Side-chain replacements in a minibinder against SdhE

The target is the FAD assembly factor SdhE from an unclassified Thermopetrobacter.

Target sequence: MNADTTSSLAMRKRRIRVRATHRGMKELDLLLGRLAEEVLDDLDDAGVAAFERLLEAPDGLLLEWIGGQATPPAEHDGPLLRRLKQYHFGG

Starting binder sequence: SNLSKKDEKLVDAYMGSLKDGFYGAIKVMRDENWSPEEIEDEVIALIGMIKKRITYQLEKAKGDKEKEEIYKEMLKKLKKVKKIVLKYLDSQ

Predicted complex (target, then binder):
Amino acid sequence: MNADTTSSLAMRKRRIRVRATHRGMKELDLLLGRLAEEVLDDLDDAGVAAFERLLEAPDGLLLEWIGGQATPPAEHDGPLLRRLKQYHFGG
Amino acid sequence: SNLSKKDEKLVDAYMGSLKDGFYGAIKVMRDENWSPEEIEDEVIALIGMIKKRITYQLEKAKGDKEKEEIYKEMLKKLKKVKKIVLKYLDSQ
């Protein structure tokens, strides 16, 4: 019963919304929350997994990657991070 | 602790902000009809992610004694916040 709830794509998206907006760091909560609002509903399994991995990153590293101060590792260097960069530099 | 009075206040303010964030997340999950088990599991996961991030910062602060003491105190107080929030869930 609970395995289906915790492993379903829909349930993973619900968890991402909570996790993206409740990190406890205001700037990242806003950027990641906007990302979730704009793309999450349309993500497939691979996109959801990429979002989950991105949410695991420490705040300092994530900010450095978004701001262009450091090169992200290959597993994070994809469409989600590129969109966060657009929010940061285009805003 | 060996923290300055200013650093102790900053750590305590951060812990308060985290606690408020957890209560806000719980309200959202309840409004969206998550089960009590799902809410508890998610709160544990959120705390675990924060612990992991603070632990990373502690490792990166190696050699900076003041920063090390700040992050150690954050980890210590995070344990207390976890107990408070889980007790709140059990009381609901």

All structures here are predictions, and every effect on binding is computed from them rather than measured.

1. What happens when the binder's first helix takes the replacement leucine 18 to proline? Computed binding goes down. Leu18 only brushes the target's Arg23 and Gly24, and Pro18 makes no lasting contact. Binder Arg53 also trades its hydrogen bond to the backbone of target Leu55 for a salt bridge with Asp59. Proline lacks a backbone amide hydrogen, so a disturbed helix is a plausible cause.

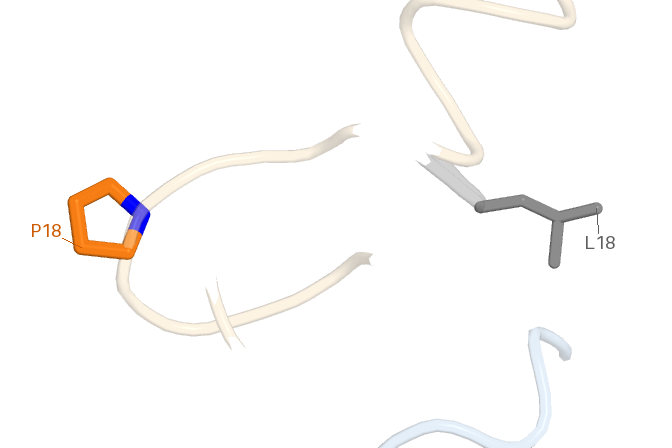
Leucine 18 to proline, with the old binder overlaid on the new pose: old side chain gray, new one orange, and no target residue (blue elsewhere) close enough to draw. Here and below, any dashes link polar atoms that lie close in one sampled model; a bond that most other predictions lack is treated as absent in the text.

2. How does the starting design respond to alanine 45 to arginine with arginine 53 to alanine, both in the second helix? This variant is predicted to impair binding severely. Originally, Ala45 grazes target Arg19, while Arg53 lies against target Arg23 and Pro58 and bonds to the Leu55 backbone. The variant cannot be placed reliably on the target. Repulsion from Arg19, the loss of the Arg53 contacts, or both could be responsible.

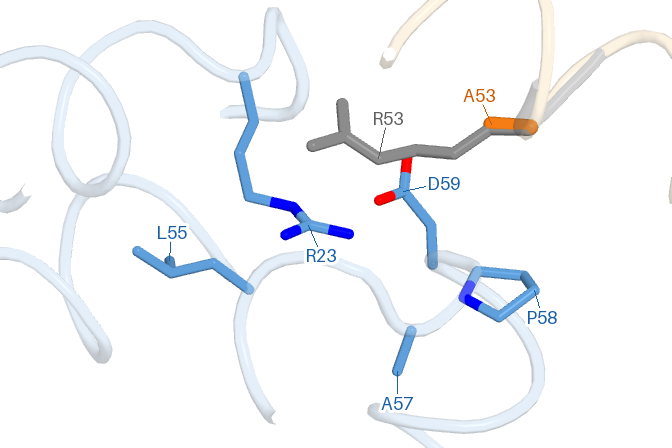
Arginine 53 to alanine, with the variant overlaid on the earlier pose, near target Arg23, Leu55, Pro58 and Asp59.

3. What about glutamate 32 to valine in the first helix, with glutamate 38 to glutamine in the second? The modelled interaction gets much weaker. In the starting design, the Glu32 backbone hydrogen-bonds to target Arg14 and Glu38 just reaches target Met11; the variant has no dependable bound arrangement. Removing negative charge opposite an arginine-rich helix may matter, as may valine's poor fit in helices.

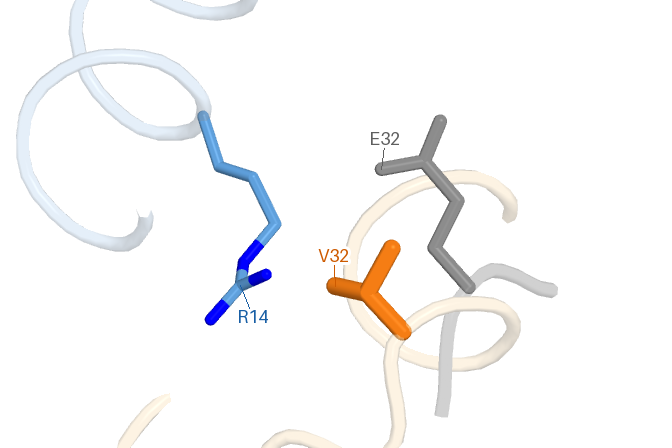
Glutamate 32 to valine, beside target Arg14.

4. What does glutamate 32 to tryptophan do alone? It is predicted to diminish binding sharply. The complex becomes too uncertain to show what replaces the bond to target Arg14. A large aromatic ring may be hard to accommodate at this end of the first helix.

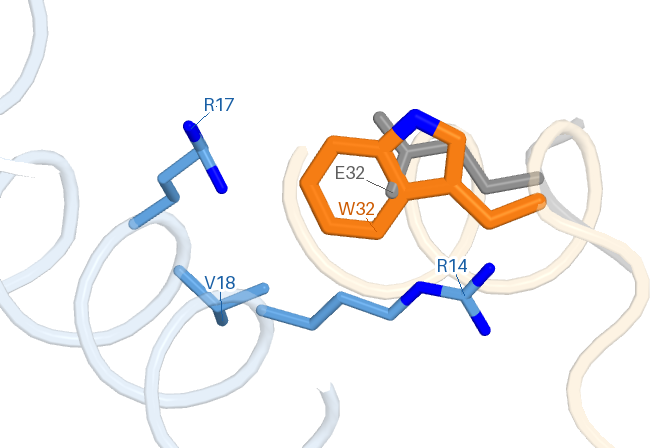
Glutamate 32 to tryptophan, with target Arg14, Arg17 and Val18.

5. How does glutamate 32 to methionine, a flexible but nonpolar choice, compare with the starting design? It is predicted to be harmful. Again, the arrangement with a bond to target Arg14 gives way to one that cannot be trusted. Sizeable hydrophobic side chains seem unsuited to this charged neighborhood.

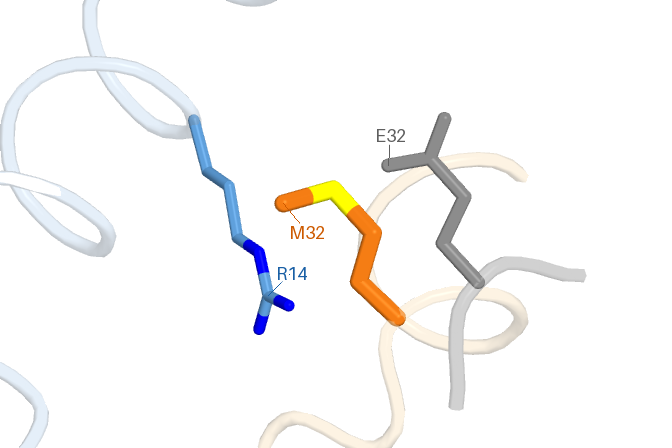
Glutamate 32 to methionine, beside target Arg14.

6. What follows from asparagine 33 to histidine in the binder's loop, together with arginine 53 to tryptophan? Computed binding goes down. Neither residue at 33 holds a contact with the target. Trp53 rests on target Met25 and Asp59, whereas Arg53 meets Arg23, Leu55 and Pro58. Binder Met49 loses target Leu55, but new contacts include a salt bridge from binder Lys60 to target Glu64. These mixed changes do not readily explain the decline.

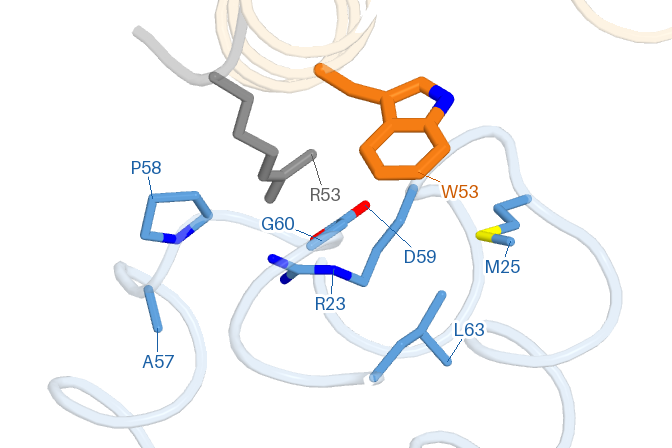
Arginine 53 to tryptophan, among target residues including Arg23, Met25, Pro58 and Asp59.

7. Does tyrosine 56 to phenylalanine, in the second helix, make a difference? It is predicted to be harmless, with no clear gain, and is not kept. Either ring sits against target Pro58 and Leu61, suggesting that the hydroxyl is dispensable in this design. Elsewhere, binder Leu46 picks up target Val18, and binder Arg53 leaves Pro58.

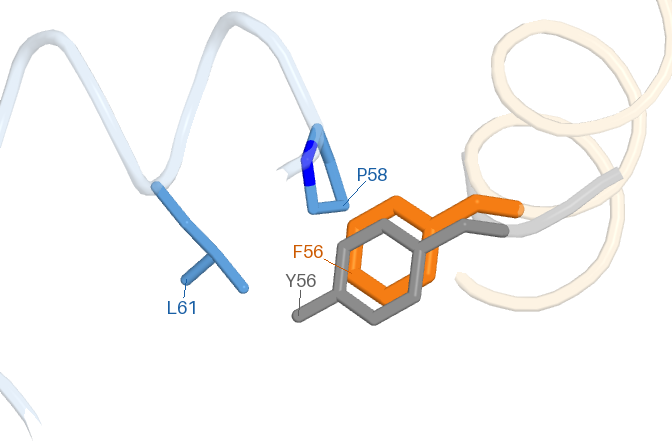
Tyrosine 56 to phenylalanine, with target Pro58 and Leu61.

8. What is the effect of glutamate 32 to alanine? Computed binding stays about level, so the starting design remains the best design so far. Ala32 only grazes target Arg14, without the earlier backbone hydrogen bond. Neither that bond nor the negative charge appears essential, which points to nonpolar bulk as the likelier problem with the other replacements here.

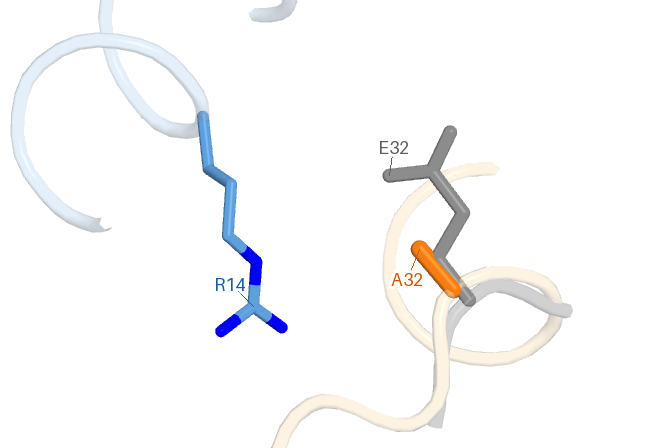
Glutamate 32 to alanine, beside target Arg14.

9. How does a variant fare with alanine 25 to glycine in the first helix and glutamate 37 to aspartate in the second? The modelled interaction gets weaker. Ala25 nestles against target His22, whereas Gly25 offers it a backbone hydrogen bond. Position 37 has no steady partner in either form. Losing the methyl group may cost packing, and both replacements may loosen their helices, but their effects cannot be separated.

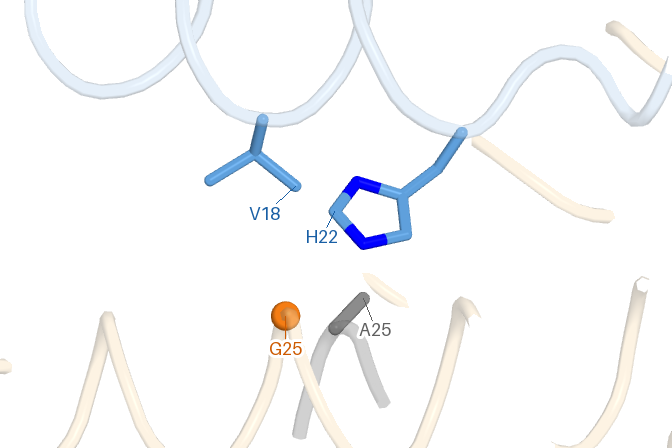
Alanine 25 to glycine, with target Val18 and His22.

10. What comes of methionine 15 to leucine with glycine 21 to alanine, both in the first helix? The pair is predicted to boost binding greatly, and this becomes the best design so far. Gly21 hardly reaches target His22, but Ala21 settles against it; position 15 has no lasting target contact before or after. Binder Glu38 gains target Met11, and binder Arg53 stops packing against target Arg23. The new methyl plausibly fills a gap and steadies the helix, although Leu15 may contribute too.

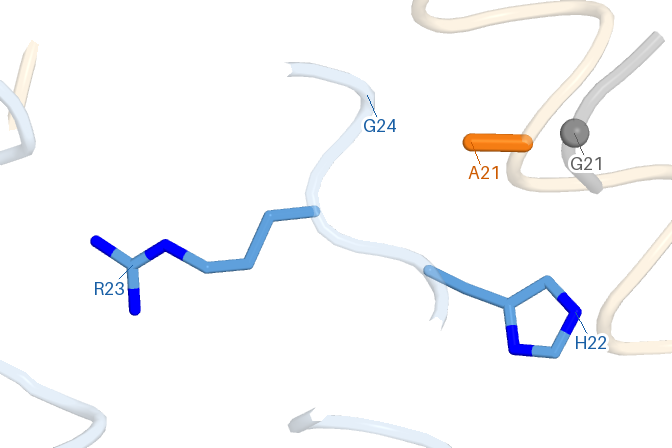
Glycine 21 to alanine, with target His22, Arg23 and Gly24.

11. With Leu15 and Ala21 in place, what does arginine 53 to serine do? It is predicted to improve binding and is carried forward. Arg53 contacts target Leu55 and Pro58 but holds its positive charge close to target Arg23. Ser53 instead lies against target Asp59 and hydrogen-bonds to its backbone. Binder Ile50 now reaches Arg23, binder Lys52 bonds to the backbone of target Glu56, and binder Glu32 forms a salt bridge with target Arg14. Relieved repulsion and a closer fit probably outweigh the packing lost by binder Glu38 and Met49.

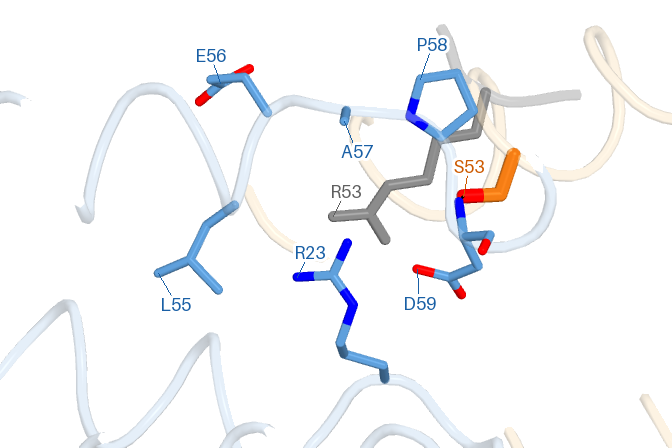
Arginine 53 to serine, with target Arg23 and the stretch from Leu55 to Asp59.

12. How does this design respond to methionine 49 to phenylalanine and serine 53 to threonine, a turn apart in the second helix? Computed binding goes down. Phe49 meets target Arg23 and Glu56 in place of Arg19, and Thr53 touches target Pro58 while giving up the bond to Asp59. The Glu32 salt bridge also goes, as does a hydrogen bond from binder Tyr56 to target Glu64. Extra bulk at either position may shift the helix.

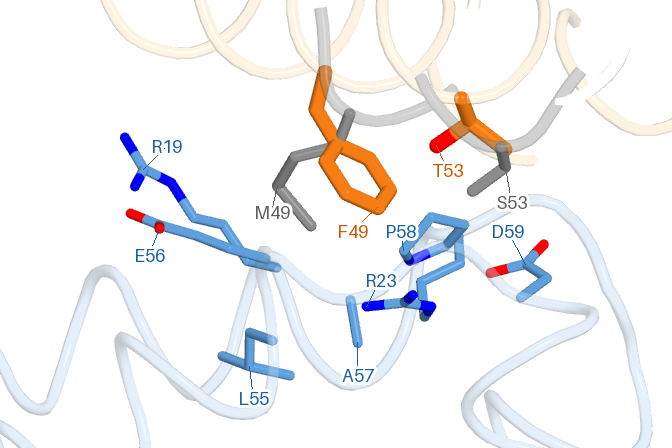
Methionine 49 to phenylalanine and serine 53 to threonine, near target Arg19, Arg23, Glu56, Pro58 and Asp59.

13. What about glycine 24 to serine in the first helix, with glutamate 69 to lysine in the third? The modelled interaction is essentially unchanged, and neither replacement is kept. Ser24 hydrogen-bonds to target His22, which Gly24 only skims, while neither residue at 69 engages the target. The new bond may merely repay the cost of displacing water.

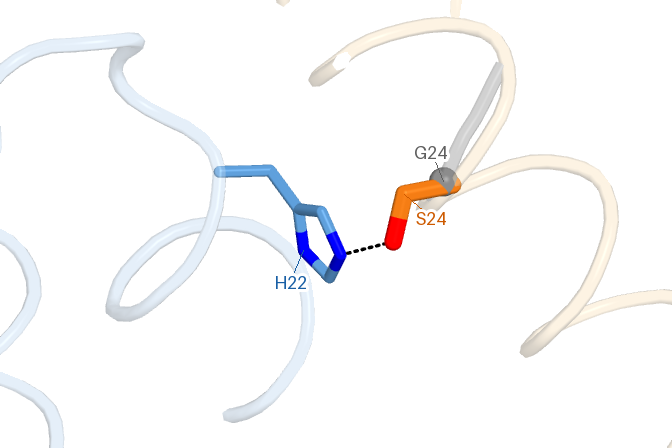
Glycine 24 to serine, beside target His22.

14. What happens with serine 53 to isoleucine alone? It is predicted to impair binding. Ile53 leans on target Glu56 and Pro58, with no hydroxyl to bond to the Asp59 backbone. Binder Val28, Met29 and Glu42 gain contacts, but Glu32 loses both its bonds to target Arg14, and Ile50 leaves target Arg23. As with threonine, a branched side chain seems to seat the binder less favorably than serine does.

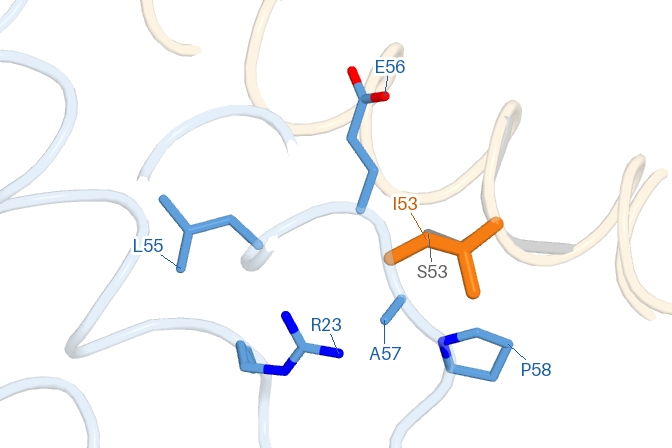
Serine 53 to isoleucine, with the old binder overlaid on the new pose, near target Arg23, Glu56 and Pro58.

15. What is the result of alanine 21 to arginine in the first helix plus lysine 52 to serine in the second? Computed binding goes down steeply. Arg21 lies against target Gly24 instead of His22. Ser52 loses lysine's bond to the backbone of target Glu56 and most of its contact with Pro58, and binder Ile50 parts from target Arg23. Crowding at 21 and insufficient reach at 52 are both reasonable explanations.

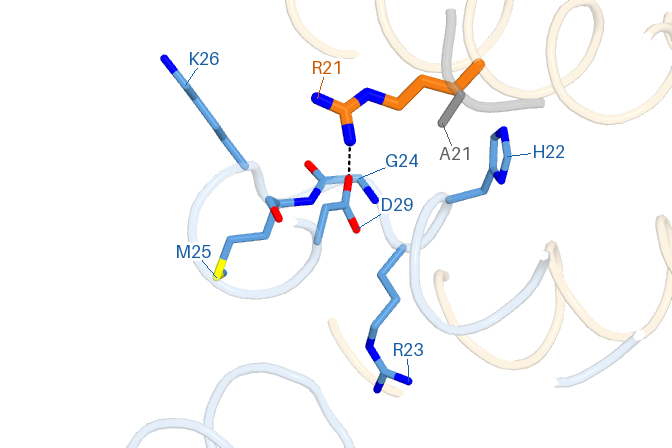
Alanine 21 to arginine, with target His22 through Lys26 and Asp29.

16. What do tyrosine 14 to leucine and leucine 18 to arginine do together in the first helix? They are predicted to diminish binding. Leu14 loses tyrosine's faint touch on target Gly24. Where Leu18 only brushes the target, Arg18 bonds to the Arg23 backbone, rests on Gly24 and forms a salt bridge with Asp59, to which binder Ser53 also gains a hydrogen bond. These richer contacts leave the outcome unexplained.

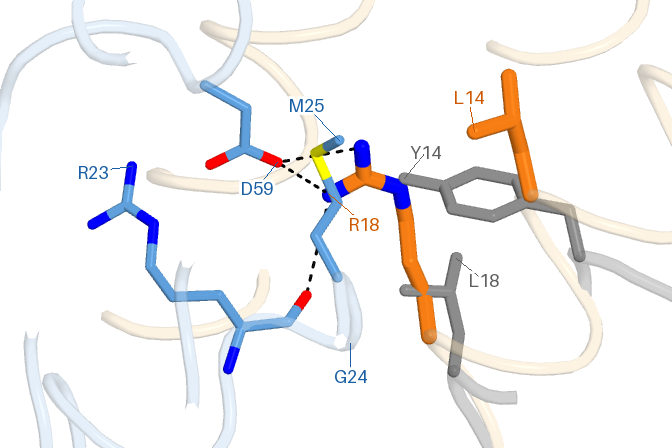
Leucine 18 to arginine and tyrosine 14 to leucine, with target Arg23, Gly24, Met25 and Asp59.

17. How does alanine 25 to arginine, in the first helix, compare with the best design so far? The modelled interaction gets far weaker. Arg25 keeps alanine's contact with target His22, adds a bond to its backbone and reaches Val18, but binder Ile50 loses target Arg23. A long, positive side chain probably fits poorly in a close approach to an arginine-rich surface.

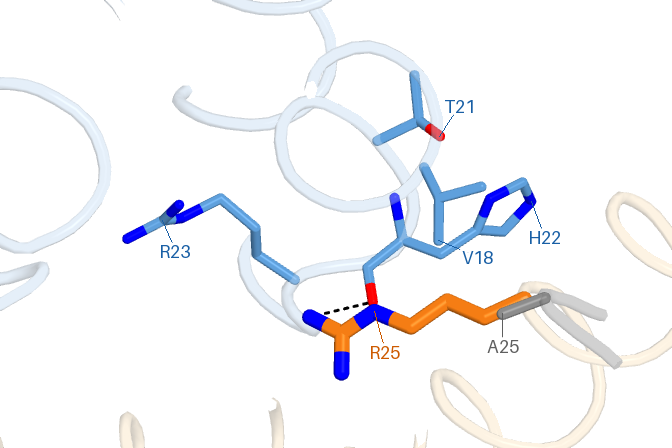
Alanine 25 to arginine, with target Val18, Thr21, His22 and Arg23.

The best design overall is variant 11, which carries methionine 15 to leucine, glycine 21 to alanine and arginine 53 to serine. It is predicted to bind far better than the starting design, with a confidently modelled interface.

Final sequence: SNLSKKDEKLVDAYLGSLKDAFYGAIKVMRDENWSPEEIEDEVIALIGMIKKSITYQLEKAKGDKEKEEIYKEMLKKLKKVKKIVLKYLDSQ

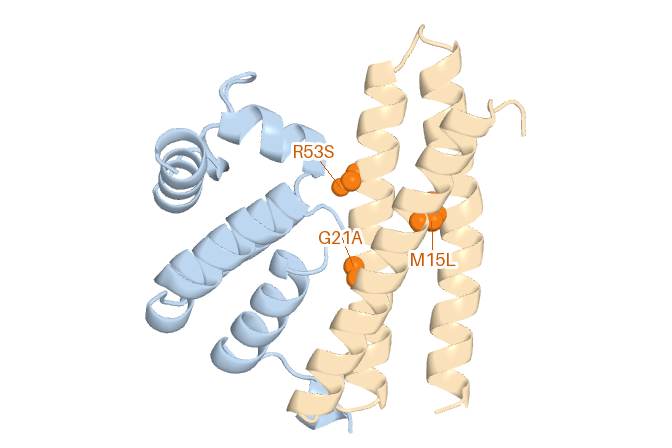
The final complex, with the target pale blue, the binder pale orange and the side chains that differ from the start as orange spheres.

The predictions favor a binder that meets target His22 with small side chains, namely alanine at 21 and 25. Along the target's arginine-rich helix, they favor a mix of acidic and hydrophobic residues. Binder Glu32 and Glu42 pair with target Arg14 and Arg19, although alanine is tolerated at 32 in the starting design. Binder Trp34 covers target Met11, Arg14, Arg15 and Val18, while binder Leu46 and Met49 lie along Arg19. Positions 34, 42 and 46 are never varied, so their roles rest on modelled contacts alone.

Across the rest of the site, the preferred binder has a small, polar serine at 53 for the backbone of target Asp59, Ile50 against target Arg23, and Lys52 reaching the backbone of target Glu56. An aromatic ring at 56 covers target Pro58 and Leu61, and binder Lys60 pairs with target Glu64.

The predictions argue against proline at 18, arginine at 25, bulky nonpolar residues at 32 and isoleucine in place of Ser53. Arginine at 18, 21 or 45 is also suspect, though each appears only alongside another replacement. Close fit and compatible charge seem to count for more against this target than added contacts do.